A nanobody against UPF0102 protein A2912_02570

The target was UPF0102 protein A2912_02570 from Candidatus Buchananbacteria. All structures and binding effects described here were computed, not measured.

Target sequence: MDRLSLGKIGEKYARHYLWWRGYKILTANYRKRFGEVDLICKKGRTVVFVEVKTRRGLAAGWPEEAVTPEKLEKIMAAGLSYLAESRRRSDWRIDVLSILVNDQNQPIEIKHFKDVN

Starting nanobody: QVQLVESGGGLVQAGGSLRLSCAVSGRTFSVSRVGWFRQAPGKEREFVAGINLRDDDTYVADSAKGRFTISRDNAKNSVYLQMDSLKPEDTALYYCAARREDPDDYYLVYLDADYWGQGTQVTVSS

This is the structural model for those sequences.
Amino acid sequence: MDRLSLGKIGEKYARHYLWWRGYKILTANYRKRFGEVDLICKKGRTVVFVEVKTRRGLAAGWPEEAVTPEKLEKIMAAGLSYLAESRRRSDWRIDVLSILVNDQNQPIEIKHFKDVN
Amino acid sequence: QVQLVESGGGLVQAGGSLRLSCAVSGRTFSVSRVGWFRQAPGKEREFVAGINLRDDDTYVADSAKGRFTISRDNAKNSVYLQMDSLKPEDTALYYCAARREDPDDYYLVYLDADYWGQGTQVTVSS
Repeated sequence: MDRLSLGKIGEKYARHYLWWRGYKILTANYRKRFGEVDLICKKGRTVVFVEVKTRRGLAAGWPEEAVTPEKLEKIMAAGLSYLAESRRRSDWRIDVLSILVNDQNQPIEIKHFKDVN
Repeated sequence: QVQLVESGGGLVQAGGSLRLSCAVSGRTFSVSRVGWFRQAPGKEREFVAGINLRDDDTYVADSAKGRFTISRDNAKNSVYLQMDSLKPEDTALYYCAARREDPDDYYLVYLDADYWGQGTQVTVSS
């Protein structure tokens, strides 16, 4: 059985959601040696670093606790590097998108946790 | 308040084309984005394409990229979905949807909208 990874499916749906909610997608999978950001987007004047978490089925609770302080620091470090390289002096924040898909990889629910840093 | 009326659906052979229209009327000054969604039998509703009415920025979902184009005509207050190279898997009920200029919020339902049209059926036969 040939399947896209669950992470790539979640990132696709995250892009649809963010665009529809008025975000502009700036880049995806921004990686530095010291950290990475799944999606970098913009809402108004604020640059938003987005961590995307995807689960299939209803096993276990929502992953609000899954982003550790260490992970948040790595996201922040990579995101601030993006701002420096792009010459942006913008307000910024970190958001988490938690996406639940069914067994057919269709999105059932999405939770958007804003400003988790 | 805001009314959305879809038209242009129908039966078409695979490889063919259709143009869907969404007429937008009512108190439309607050509408910032218009999009097309579709739902096939037994499946969840999915995003197809959208247009930002403020700057004409568009977004087309990966499944439709390169085949579908979204556009608008301000004089007619209409949004169009040009669908080319149609495949049987494009068979679905197609909905026009609209969002107002509101702060984004926490949602439990994937991709909701402030206003929905009634839908127009697209059937692609092999």

Residues are numbered sequentially along each chain, not by an antibody scheme. The nanobody lay against a target helix bearing H16, W19 and W20, meeting it with framework F37 and F47, CDR1 R33, and CDR2 D57 and Y59. CDR3 touched both this helix and the target strand around I110. Each candidate carried one or more substitutions and was compared with the incumbent, the best design so far.

1. G50R replaced a CDR2 glycine that only grazed target W19. The calculation strongly disfavored it. No reliable pose emerged, so its contacts are unknown, but a long, charged side chain probably could not fit beside the tryptophan.

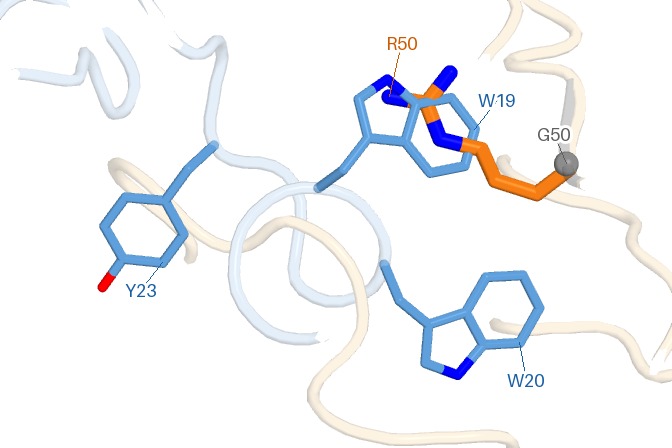
G50R, overlaid on the incumbent's pose near target W19, W20 and Y23, with the old side chain gray, the new orange and target residues blue. Here and below, any dashes link polar atoms that lie close in one sampled model; only those that persist from model to model count as bonds in the text.

2. L108G removed a CDR3 side chain that rested on target K111. Predicted affinity increased, and this became the incumbent. Binder G108 and Y106 formed backbone-to-backbone hydrogen bonds with target I110 and H112, respectively, while binder Y107 moved from target R21 to K111. Glycine's flexibility may have let the loop pair with the target strand.

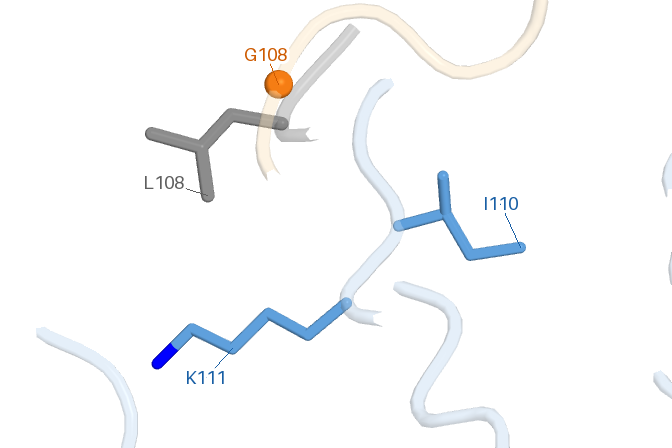
L108G beside target I110 and K111.

3. G50M put methionine in place of the CDR2 glycine at the edge of target W19. This candidate was predicted to bind much more weakly. Methionine reached target W19 and W20, but binder F47 and D57 lost their contacts with W19, and binder D62 lost its salt bridge to target R15. Despite some gains elsewhere, the added bulk seemed to disrupt the existing fit.

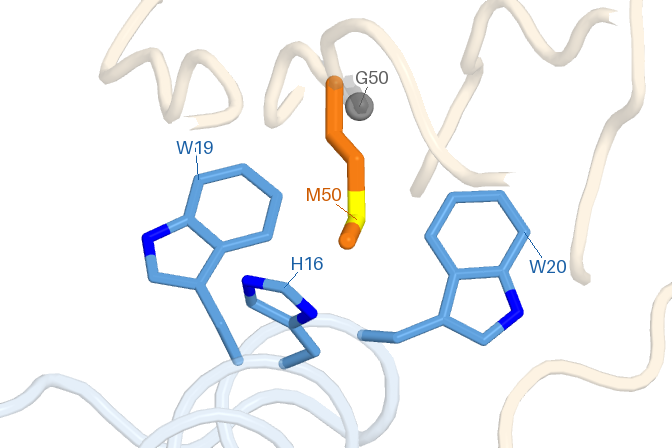
G50M with target H16, W19 and W20.

4. Y59L exchanged a CDR2 tyrosine lying against target H16 and W19. Predicted affinity was essentially unchanged, and tyrosine stayed. Leucine touched the same residues, suggesting that hydrophobic cover mattered more here than an aromatic ring.

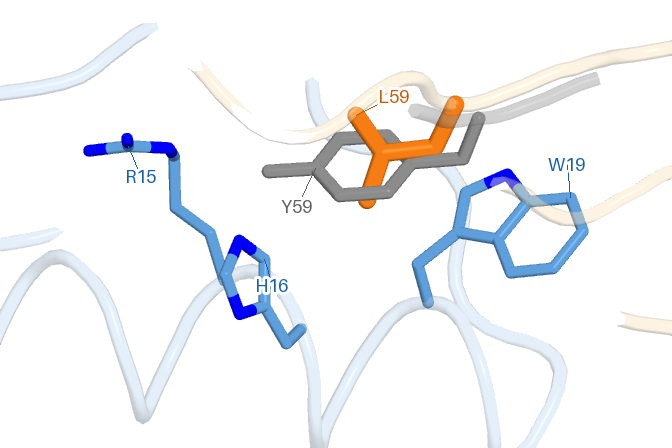
Y59L near target R15, H16 and W19.

5. Y106H altered a CDR3 residue that contacted target R21 and I110 and shared a backbone hydrogen bond with target H112. The calculation showed no clear preference, so the incumbent stood. Histidine merely brushed target K114, and binder L111 lost contact with target W20. The contacts do not explain why these losses cost so little.

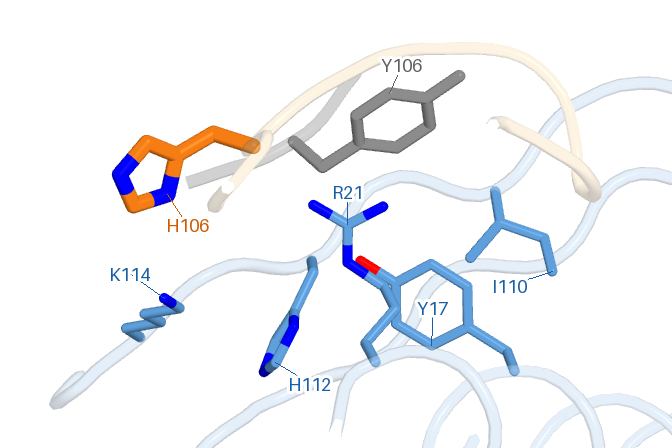
Y106H among target Y17, R21, I110, H112 and K114.

6. V31L, P103S and Y107P came together. In CDR1, V31 had no lasting target contact; in CDR3, P103 grazed target K114 and Y107 leaned on target K111. The candidate was predicted to bind more tightly, and all three were carried forward. Binder L31 and S103 made no steady contact, and P107 only skimmed target I110. However, binder D105 gained salt bridges to target R21 and K114, and binder V109 a backbone hydrogen bond to R21, while binder Y106 lost its bond to target H112. Moving a proline probably reshaped CDR3, though no single substitution can be credited.

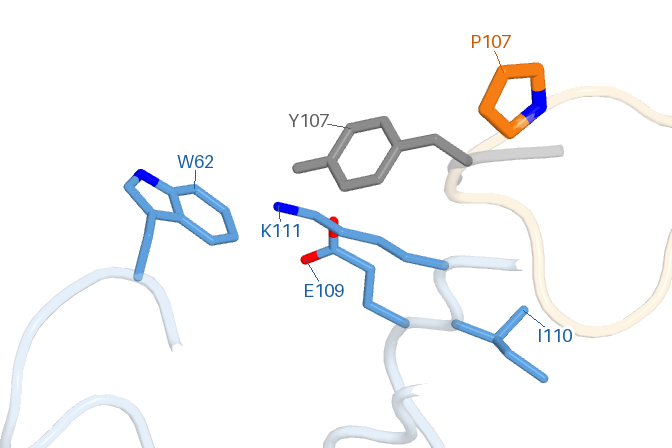
Y107P near target W62, E109, I110 and K111.

7. N52K introduced a positive charge at a CDR2 position in faint contact with target W19. It was expected neither to help nor to hurt, and was not kept. Lysine stayed just as peripheral, presumably leaving its charge in solvent.

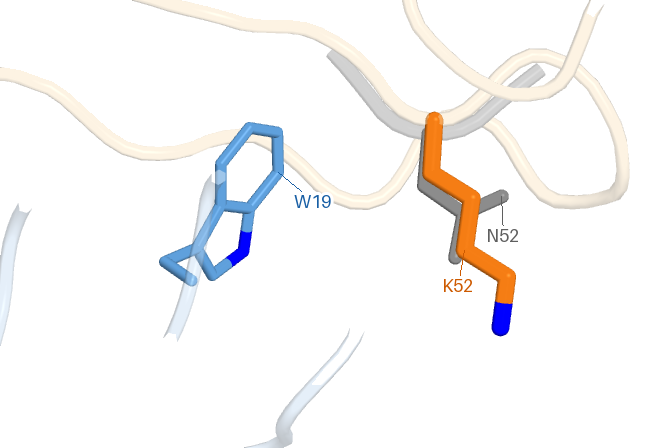
N52K beside target W19.

8. L111V shortened a CDR3 side chain that lay against target W20. The calculation favored it, making it the incumbent. Valine had no steady target contact, but binder Y110 and E44 gained backbone hydrogen bonds to target R21 and Q106, respectively. The smaller residue may have allowed its neighbors to settle more closely.

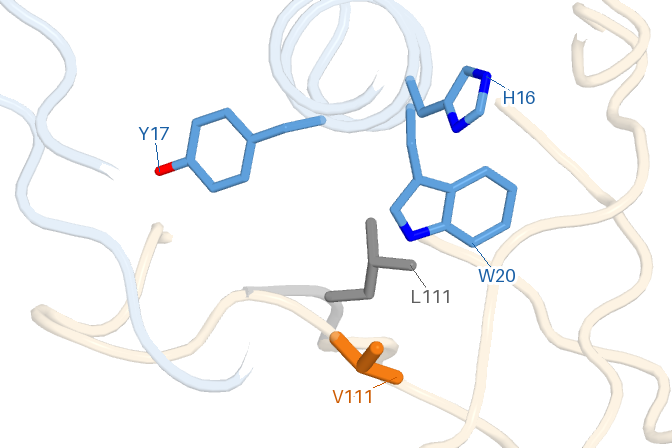
L111V with target H16, Y17 and W20.

9. G35D placed an acid at a CDR1 glycine that lightly touched target W20. Predicted affinity decreased sharply. The complex could not be modelled with confidence; crowding and the cost of burying a charge beside tryptophan were plausible causes.

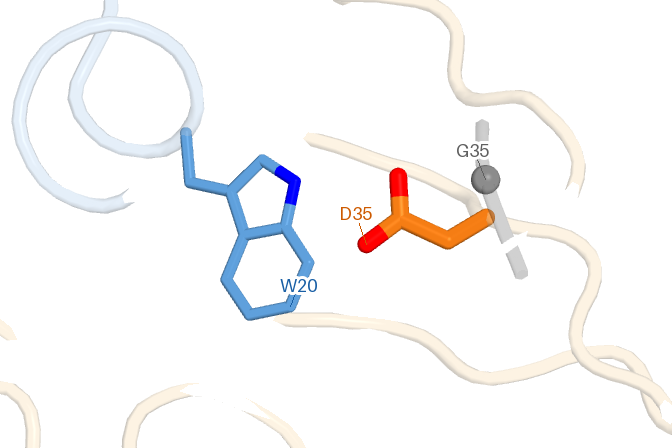
G35D next to target W20.

10. V109Y enlarged a CDR3 residue whose backbone hydrogen-bonded to target R21. The candidate was predicted to bind worse and was dropped. That bond survived, but binder D105 traded its salt bridge with target R21 for one with target K43. Binder Y110 lost its bond to target Y13 and its contact with Y17, engaging H16 instead. The ring apparently disturbed the loop without adding contacts of its own.

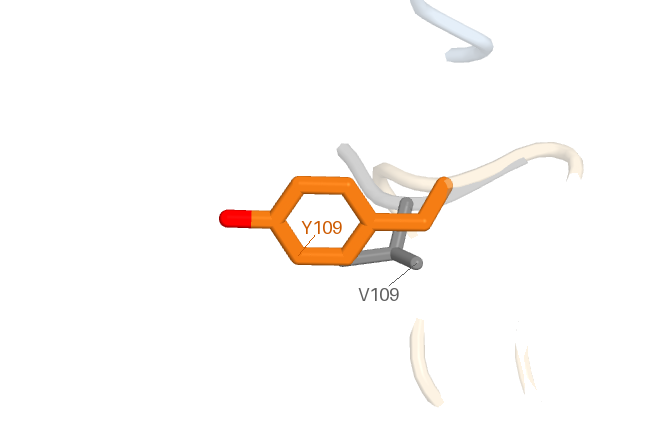
V109Y, with no target residue close enough to be drawn.

11. V34T added polarity to a CDR1 residue at the fringe of target W20. Predicted binding held about level, and valine remained. Threonine has a similar shape and made the same marginal contact, which probably explained the tolerance.

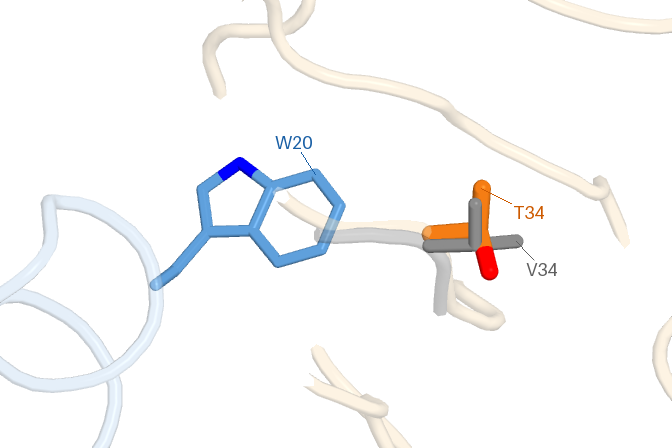
V34T beside target W20.

12. G35P in CDR1 was combined with A98P and G108N in CDR3. G35 and A98 had brushed target W20, while G108 paired with the backbone of target I110. The set was expected to hurt greatly. The pose shifted: binder P35 pressed against W20, P98 and N108 had no steady contacts, and binder K43 and E44 lost interactions with target Q106. Some contacts formed elsewhere, but lost strand pairing or proline's backbone constraints may have outweighed them. The individual effects could not be separated.

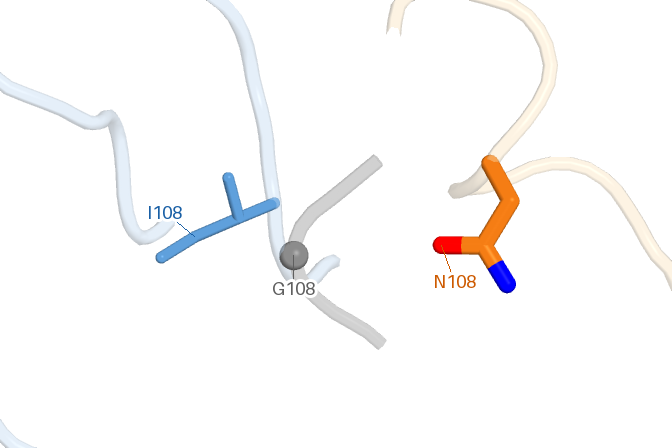
G108N near target I108, with the old binder overlaid on the new pose.

13. D112H replaced a CDR3 aspartate whose backbone hydrogen-bonded to target W20. Predicted affinity hardly moved, so aspartate was retained. The bond persisted, as suits an interaction needing no particular side chain. Binder R99 gained contacts with target W20 and R21, and binder D105 swapped its R21 salt bridge for a backbone hydrogen bond, perhaps an even trade.

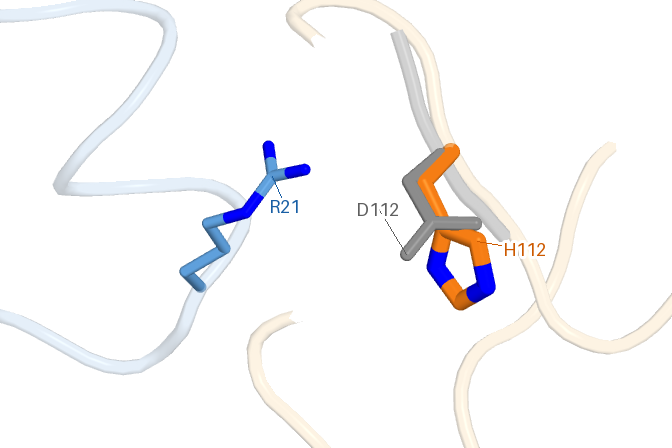
D112H near target R21.

14. G50V set a short, branched side chain on the CDR2 glycine that skirted target W19. The calculation disfavored it. Valine contacted target W19 and W20, but binder R33 lost its packing against W19, and binder E44 lost interactions with target Q106 and I108. The penalty was milder than with arginine or methionine, consistent with a space too tight for added bulk.

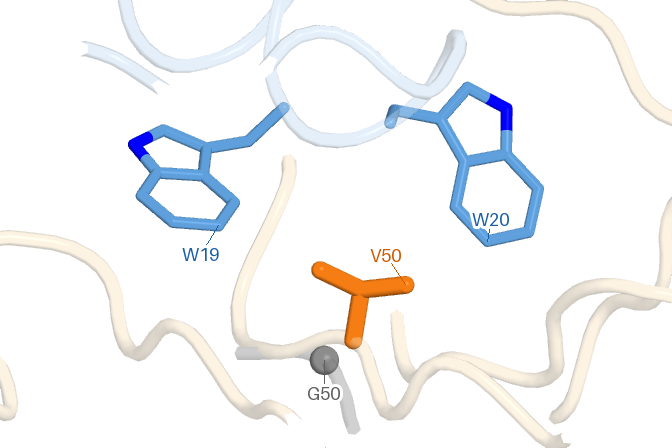
G50V with target W19 and W20.

15. R33D reversed the charge of a CDR1 arginine that hydrogen-bonded to the backbone of target W19 and lay across W19, W20 and G22. This candidate was predicted to bind far worse. The pose moved, aspartate touched only target W20, and binder Y110 lost its bond to target Y13. Aspartate probably failed to substitute because it lacks arginine's reach and cannot donate a hydrogen bond to a backbone carbonyl.

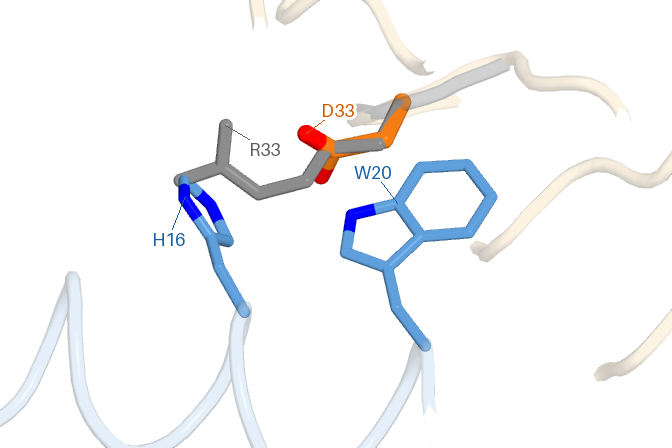
R33D near target H16 and W20, with the old binder overlaid on the new pose.

The best design was candidate 8, carrying V31L, P103S, Y107P, L108G and L111V. It was predicted to bind far more tightly than the start, with a confidently modelled interface.

Final nanobody: QVQLVESGGGLVQAGGSLRLSCAVSGRTFSLSRVGWFRQAPGKEREFVAGINLRDDDTYVADSAKGRFTISRDNAKNSVYLQMDSLKPEDTALYYCAARREDSDDYPGVYVDADYWGQGTQVTVSS

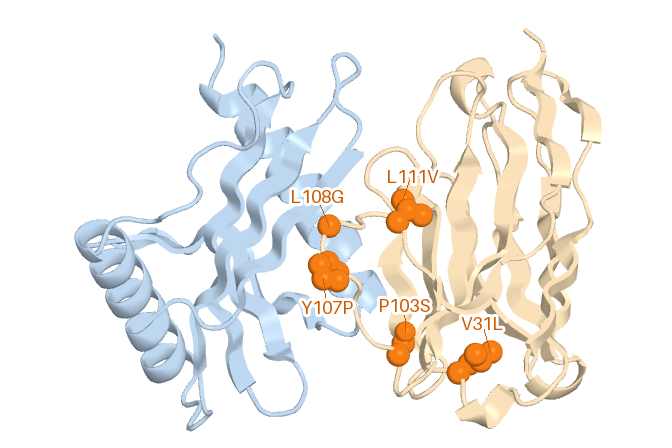
The final complex, with the target pale blue, the binder pale orange and side chains differing from the start as orange spheres.

The predictions favored a close, largely hydrophobic fit around target H16, W19 and W20. Binder F37, F47, Y59 and A97 supplied that surface, with leucine tolerated at 59. A long hydrogen-bond donor, arginine, suited binder position 33, while binder D57 bonded to target W19. Binder acids met the surrounding positive charges, D62 pairing with target R15 and D105 with R21 and K114.

In CDR3, the predictions favored small residues and backbone bonding: glycine at 108 opposite target I110, and valine at 109 and 111. Binder Y110 spanned target Y13, Y17, P107 and I110. The substitutions tried at binder positions 34, 52, 106 and 112 made little difference. The changes to avoid were added bulk at binder G50, an acid at 33 or 35, and a large ring at 109.